Client: The target is the SPOR domain-containing protein from Wilnyevirus: MASQYLKVVTSGKYYADSFFEYFYTFETTNPANTWVAAGVKSSVNYVVSPNFSTQDEAERYLEKLLK
The starting nanobody, numbered sequentially, is: QVQLVESGGGLVQAGGSLRLSCAASGRTSSIYSMGWFRQAQGKEREFVATILLINGYPYYTNSVKGRFTISRDDATNTVYLQMNSLKPEDTAIYYCAASSRRIFSGYYDASKYDYWGQGTQVTVSS

Structure prediction before any mutation:
Amino acid sequence: MASQYLKVVTSGKYYADSFFEYFYTFETTNPANTWVAAGVKSSVNYVVSPNFSTQDEAERYLEKLLK
Amino acid sequence: QVQLVESGGGLVQAGGSLRLSCAASGRTSSIYSMGWFRQAQGKEREFVATILLINGYPYYTNSVKGRFTISRDDATNTVYLQMNSLKPEDTAIYYCAASSRRIFSGYYDASKYDYWGQGTQVTVSS
Repeated sequence: MASQYLKVVTSGKYYADSFFEYFYTFETTNPANTWVAAGVKSSVNYVVSPNFSTQDEAERYLEKLLK
Repeated sequence: QVQLVESGGGLVQAGGSLRLSCAASGRTSSIYSMGWFRQAQGKEREFVATILLINGYPYYTNSVKGRFTISRDDATNTVYLQMNSLKPEDTAIYYCAASSRRIFSGYYDASKYDYWGQGTQVTVSS
């Protein structure tokens, strides 16, 4: 059951959290030394977080986002 | 419903290498991540590395980055931990763990992992 809508940062559009198949965090390459959280649909990453300077920050953000 | 079997532990000199294996069996299609925790004598169990099975993205604790590599073999439902440049501080029982959580957050948190292996001892002599 969808419990919330998430803003995708790059487009500004909102998606139900149930749209995504899974969520994870990863280090981006542009910009470098940056971590984000994303939902994934059909192998496409949809970034749902600000940029963070550490992986731990991105993970904590994702935990709070999907409580 | 999922069983994990570790292998590859042993005794090795500092600077040496070991490769741990964790084979998953049973209802493996429900597993989203597999990884490793370790517990040294007198210490709490700590996160080492994990890998997402759907996309192969790895995560590491800082103290092992550049020395340890986690990988998967999709054909055999097996995850490996290649441990290079081993130090006495890496001595511990290494446990394989698997999570069925589709929403992967808090990968360092042992409470997020649903299945655990029996552990394999790694001893690094100086």

Consultant: All structures and rankings here come from computation, not from measurement.

Client: What do the binder mutations Y to W at position 57 and Y to F at position 108 do?

Consultant: The mutant ranks worse than the start and has no reliable pose. In CDR2, Y57 lies against target Y24 and F26 and hydrogen-bonds to the target's E27 backbone, whereas Y108 in CDR3 only grazes the target. Tryptophan may fit poorly, but neither mutation is tested alone.

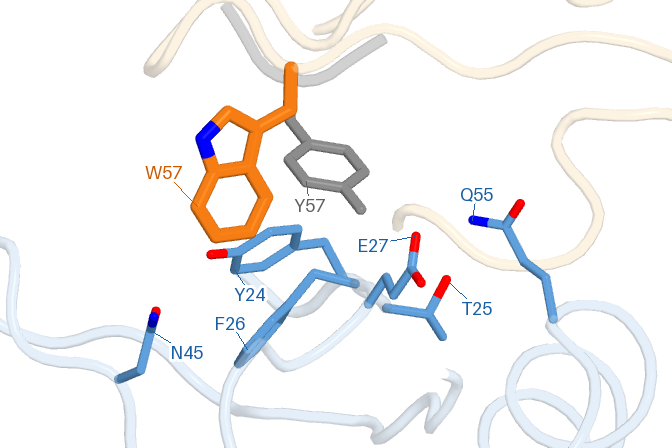
Y to W at position 57, overlaid on the earlier pose near target Y24, F26 and E27, with the old side chain gray, the new orange and the target blue. These views use one predicted model apiece and draw its polar contacts as dashes; the text goes by what most predictions agree on, which may be fewer bonds.

Client: And I to G at position 54 with Y to K at position 107?

Consultant: This ranks better and becomes the incumbent. K107 keeps the hydrogen bond to target Q55 and adds a salt bridge to target E59, so positive charge plausibly suits this acidic helix. G54 nearly leaves target Y22, but binder Y32 and N55 now pack there, and N55 gains a hydrogen bond to target Y24. Either mutation could be responsible.

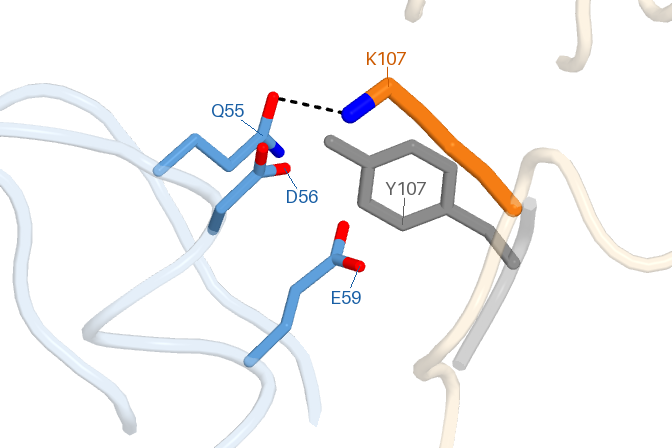
Y to K at position 107, with target Q55, D56 and E59.

Client: What about Y to P at position 32, R to Q at position 102 and I to V at position 103?

Consultant: They rank far worse, with no dependable placement. In the incumbent, Y32 and R102 rest on target Y22, R102 bonds to the backbone of target F20 and F23, and I103 covers target F23, L62 and L66. Shortening or replacing all three probably removes too much support.

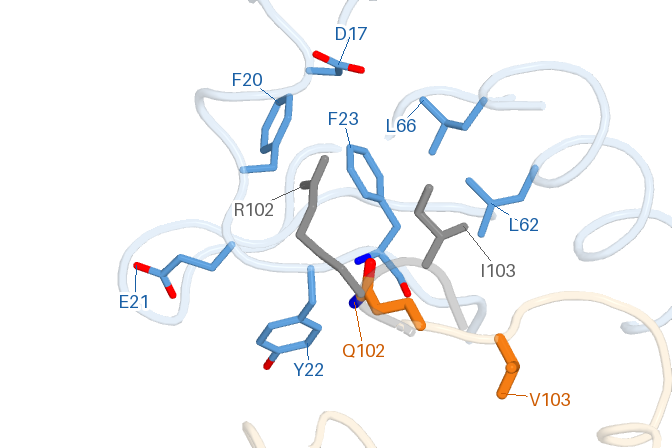
R to Q at position 102 and I to V at position 103, overlaid on the earlier pose near target F20, Y22, F23 and L66.

Client: Next is G to L at position 54, Y to L at position 59 and Y to F at position 108.

Consultant: The mutant underperforms badly in silico, and its pose is uncertain. Binder Y59 packs against target Q55 and hydrogen-bonds to the target's T25 backbone, which leucine's side chain cannot do. G54 and Y108 make little contact, though their mutations may also matter.

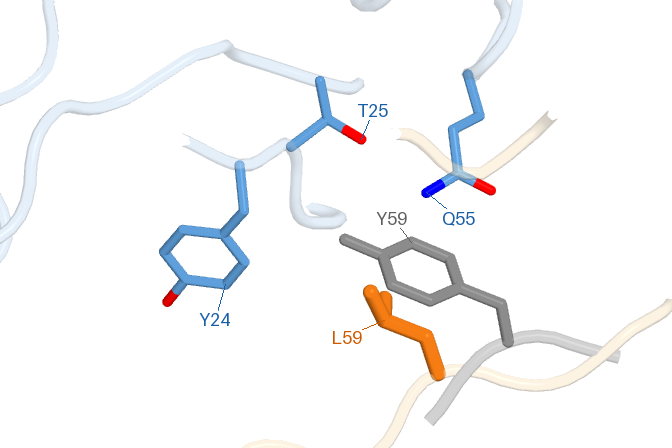
Y to L at position 59, with target Y24, T25 and Q55.

Client: How does G to I at position 54 fare with K to P at position 107?

Consultant: It ranks worse. Isoleucine regains packing on target Y22, but binder Y32 loses it, and binder N55 loses its bond to target Y24. Proline touches target E59 but forfeits the salt bridge and the hydrogen bond to target Q55.

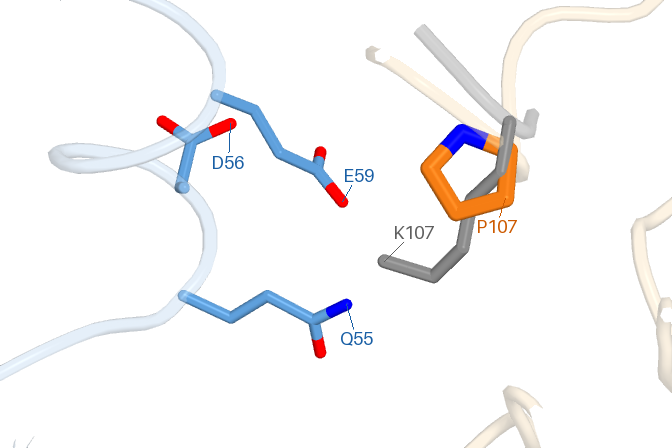
K to P at position 107, with target Q55, D56 and E59.

Client: And Y to F at position 32 with N to S at position 55?

Consultant: That pair ranks far worse, leaving the binding mode unresolved. Both original residues pack on target Y22, and binder N55 hydrogen-bonds to target Y22 and Y24. Serine may be too short for that role, although Y32's lost hydroxyl could also count.

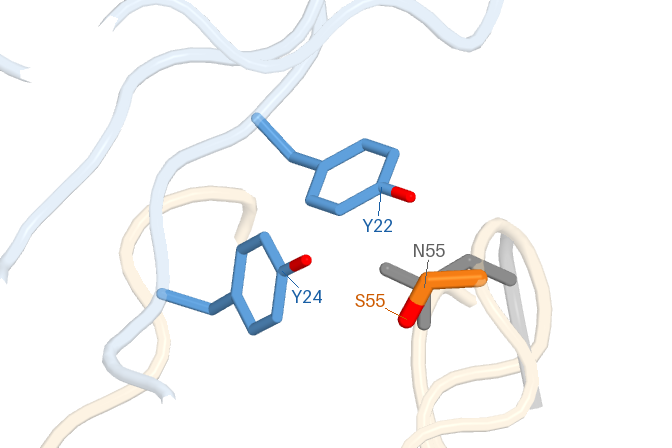
N to S at position 55, with target Y22 and Y24.

Client: What happens with R to S at position 101?

Consultant: It outperforms the incumbent in silico and is carried forward. Neither side chain holds a steady target contact, so the contacts do not explain the gain.

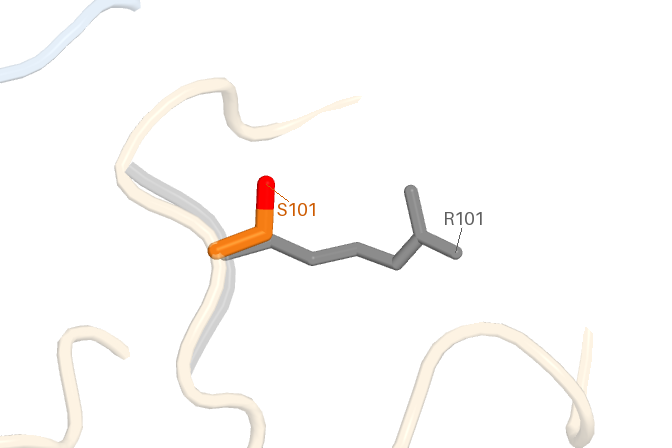
R to S at position 101, with no target residue close enough to draw.

Client: How about Y to K at position 32 and K to P at position 107?

Consultant: The ranking is worse. K32 abandons target Y22. Proline gives up the salt bridges K107 now makes to target D56 and E59, and neighboring binder G106 loses its backbone bond to that glutamate.

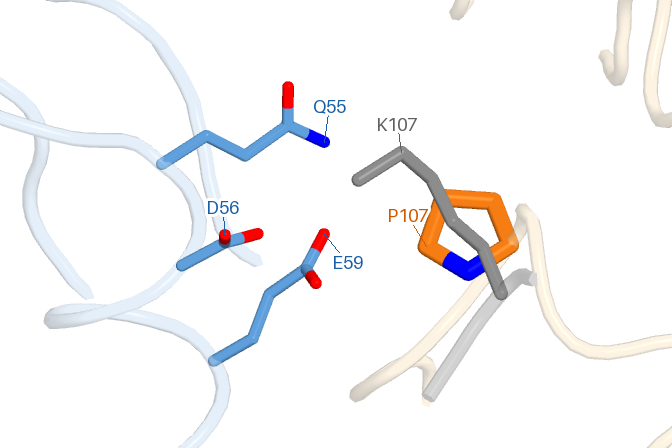
K to P at position 107, beside target Q55, D56 and E59.

Client: Then S to H at position 105 and K to H at position 112?

Consultant: This mutant underperforms in silico. H105 still packs on target E63 but lacks serine's hydrogen bond. H112, probably mostly uncharged, loses the salt bridge to the same residue. Farther away, binder N55 stops hydrogen-bonding to target Y22.

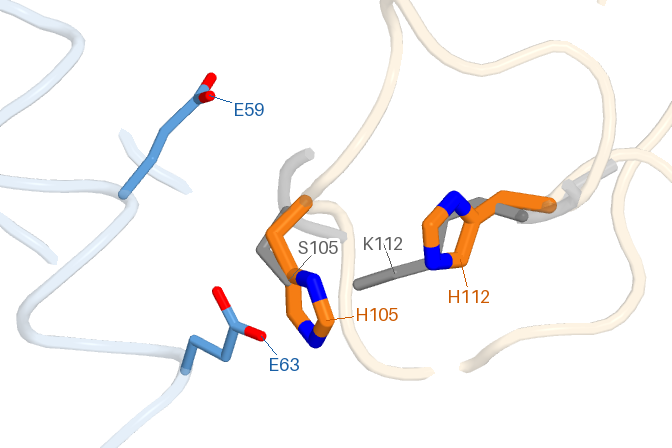
S to H at position 105 and K to H at position 112, with target E59 and E63.

Client: What of I to Y at position 103 with K to P at position 107?

Consultant: They rank worse. Y103 keeps target F23 and L66, loses target L62 and hydrogen-bonds to target D17, which also gains a salt bridge from binder R102. Proline again removes the salt bridges to target D56 and E59. Its recurrence in weaker mutants suggests lysine is valuable here.

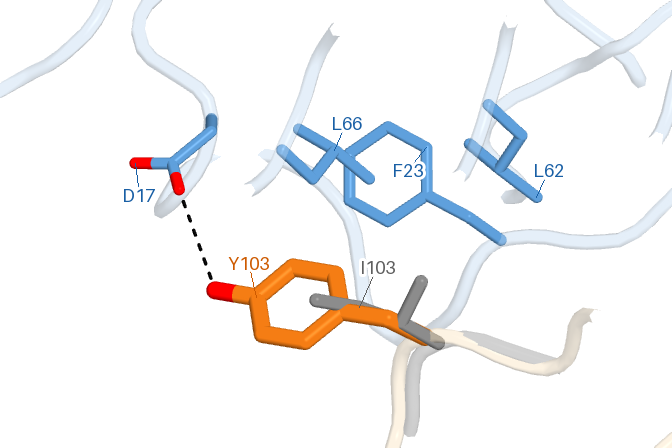
I to Y at position 103, with target D17, F23, L62 and L66.

Client: Next come I to L at position 31, S to A at position 100 and S to I at position 105.

Consultant: The ranking is about level, so the incumbent stays. Positions 31 and 100 have no lasting target contact. I105 trades a hydrogen bond to target E63 for packing on target L62, while binder K112 loses its salt bridge. These changes may cancel.

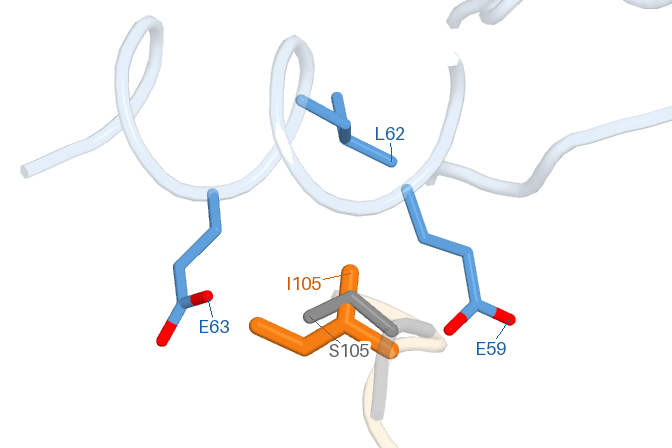
S to I at position 105, with target E59, L62 and E63.

Client: And L to I at position 52, S to A at position 100 and A to E at position 110?

Consultant: This ranks better, and all three are kept. I52 packs on target Y22 and Y24 just as leucine does, and the other two make no steady contact. Binder R102 gains a hydrogen bond to the target's D17 backbone, but the cause of the improvement is unclear.

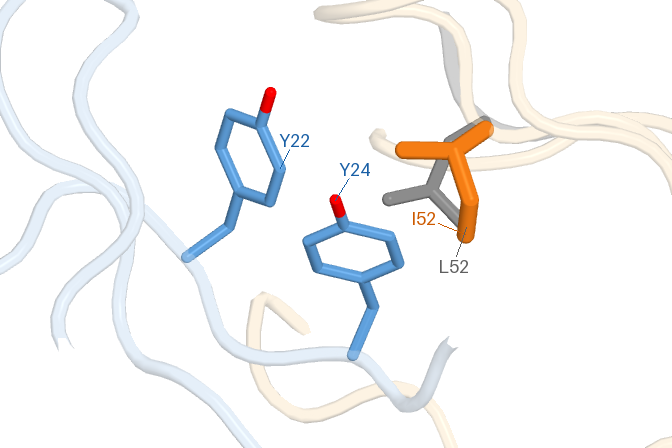
L to I at position 52, with target Y22 and Y24.

Client: What about Y to L at position 59, R to I at position 102 and G to N at position 106?

Consultant: The mutant ranks far worse, and no trustworthy pose emerges. All three original residues make hydrogen bonds: Y59 to target T25, R102 to target D17, F20 and F23, and G106 to target E59. Nonpolar replacements and a side chain in place of glycine may disrupt that network.

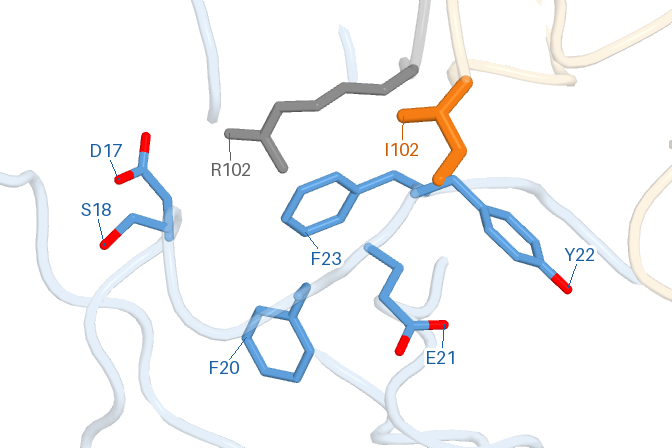
R to I at position 102, overlaid on the earlier pose near target D17, F20, Y22 and F23.

Client: How do F to I at position 104 and S to I at position 105 fare?

Consultant: They outperform the incumbent in silico and replace it. I104 preserves backbone pairing with target F23 and packing on target Y24. I105 loses serine's hydrogen bond but spreads across target E59, L62 and E63. Binder R102 lets go of target D17, I103 of target F23, and K107 of target D56. Since I105 appears earlier in a level mutant, its benefit may depend on context.

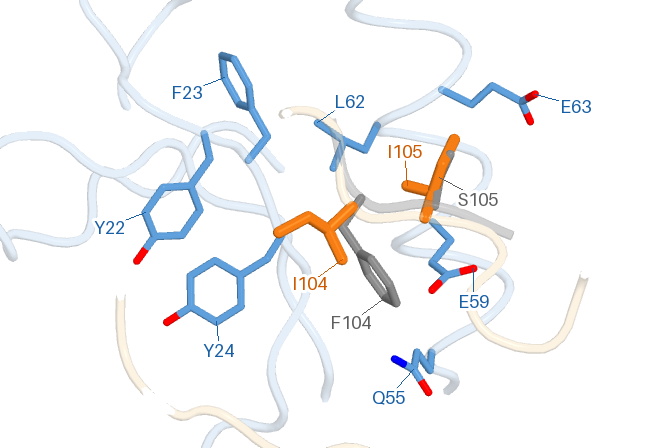
F to I at position 104 and S to I at position 105, with target F23, Y24, E59, L62 and E63.

Client: And I to P at position 52, Y to S at position 59 and I to M at position 104?

Consultant: That combination ranks far worse. M104 keeps the backbone pairing and adds target Y22, but P52 leaves target Y22 and Y24, S59 loses target T25 and Q55, and binder N55 detaches from both tyrosines. CDR2's hold appears largely undone.

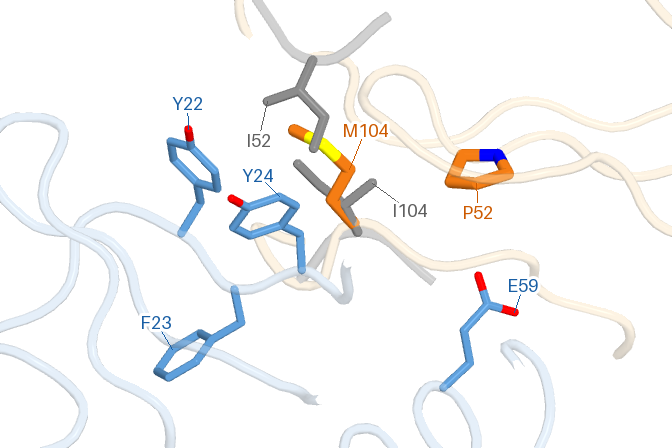
I to M at position 104 and I to P at position 52, with target Y22, F23, Y24 and E59.

Client: What about Y to E at position 57 with Y to H at position 59?

Consultant: The mutant roughly ties, leaving the incumbent in place. E57 merely brushes target Y24, H59 has no steady contact, and binder N55 loses both target tyrosines. Binder R102 gains a salt bridge and hydrogen bond to target D17, and I104 reaches target Y22, so CDR3 may compensate.

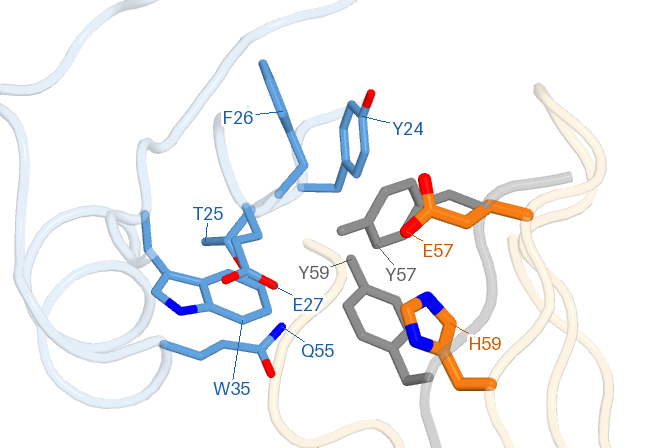
Y to E at position 57 and Y to H at position 59, with target Y24, T25, F26, E27 and Q55.

Client: Then N to D at position 55, I to H at position 104 and Y to K at position 108?

Consultant: It underperforms in silico. D55 retains asparagine's contacts, H104 keeps the backbone pairing and packs more widely, and K108 loses only a glancing touch. However, binder Y32 leaves target Y22 and I103 leaves target L62. Those losses, or polar groups crowded against aromatic rings, may explain the drop.

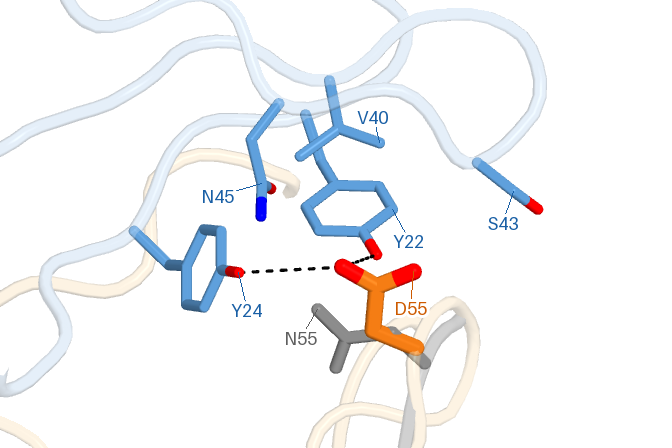
N to D at position 55, with target Y22 and Y24.

Client: And N to W at position 55 with R to M at position 102?

Consultant: This ranks far worse, without a credible pose. Tryptophan is unlikely to reproduce asparagine's bonds to target Y22 and Y24, and methionine lacks arginine's hydrogen-bond donors. Either could be decisive.

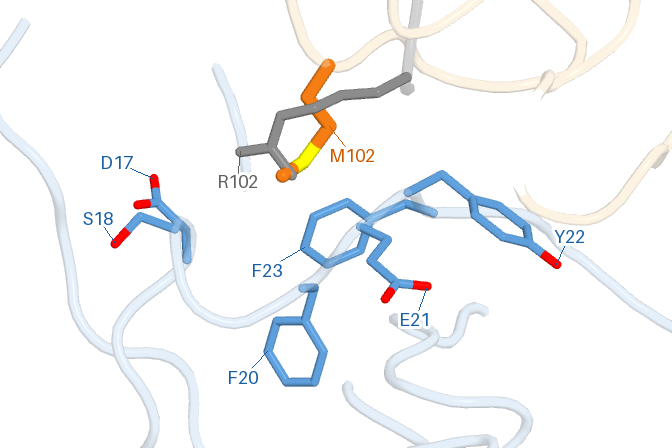
R to M at position 102, overlaid on the earlier pose near target D17, F20, Y22 and F23.

Client: Which design is best overall?

Consultant: The incumbent with I52, G54, A100, S101, I104, I105, K107 and E110 ranks far better than the start and has a confidently predicted interface: QVQLVESGGGLVQAGGSLRLSCAASGRTSSIYSMGWFRQAQGKEREFVATIILGNGYPYYTNSVKGRFTISRDDATNTVYLQMNSLKPEDTAIYYCAASASRIIIGKYDESKYDYWGQGTQVTVSS

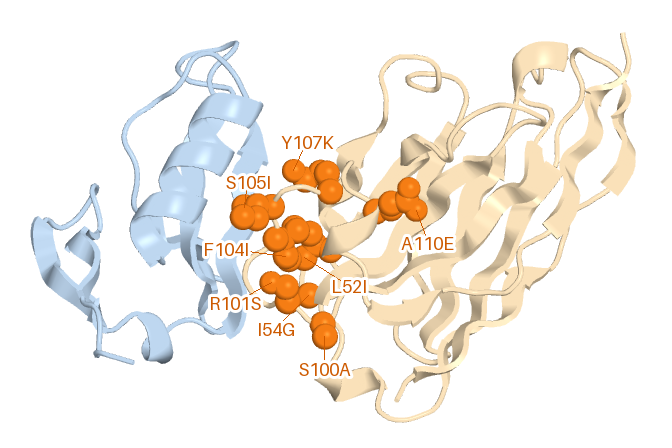
The final complex, target pale blue and binder pale orange, with changed side chains as orange spheres.

Client: What does this target want from a binder?

Consultant: The predictions favor covering both its exposed strand and the neighboring helix. On the strand, they favor aromatic Y32 and aliphatic I52 against target Y22, a compact hydrogen-bonding N55 reaching target Y22 and Y24, and backbone pairing from binder 102 and 104 to target F23, with arginine at 102. Binder Y57 and Y59 extend this contact, though one paired replacement is tolerated.

On the helix, they favor isoleucines at binder 103 and 105 over target L62, with glycine at 106 and lysine at 107 facing target E59. They disfavor mutants that replace R102 or Y32, put leucine at 59, or put proline at 52 or 107, though these mutations are all seen only in combination.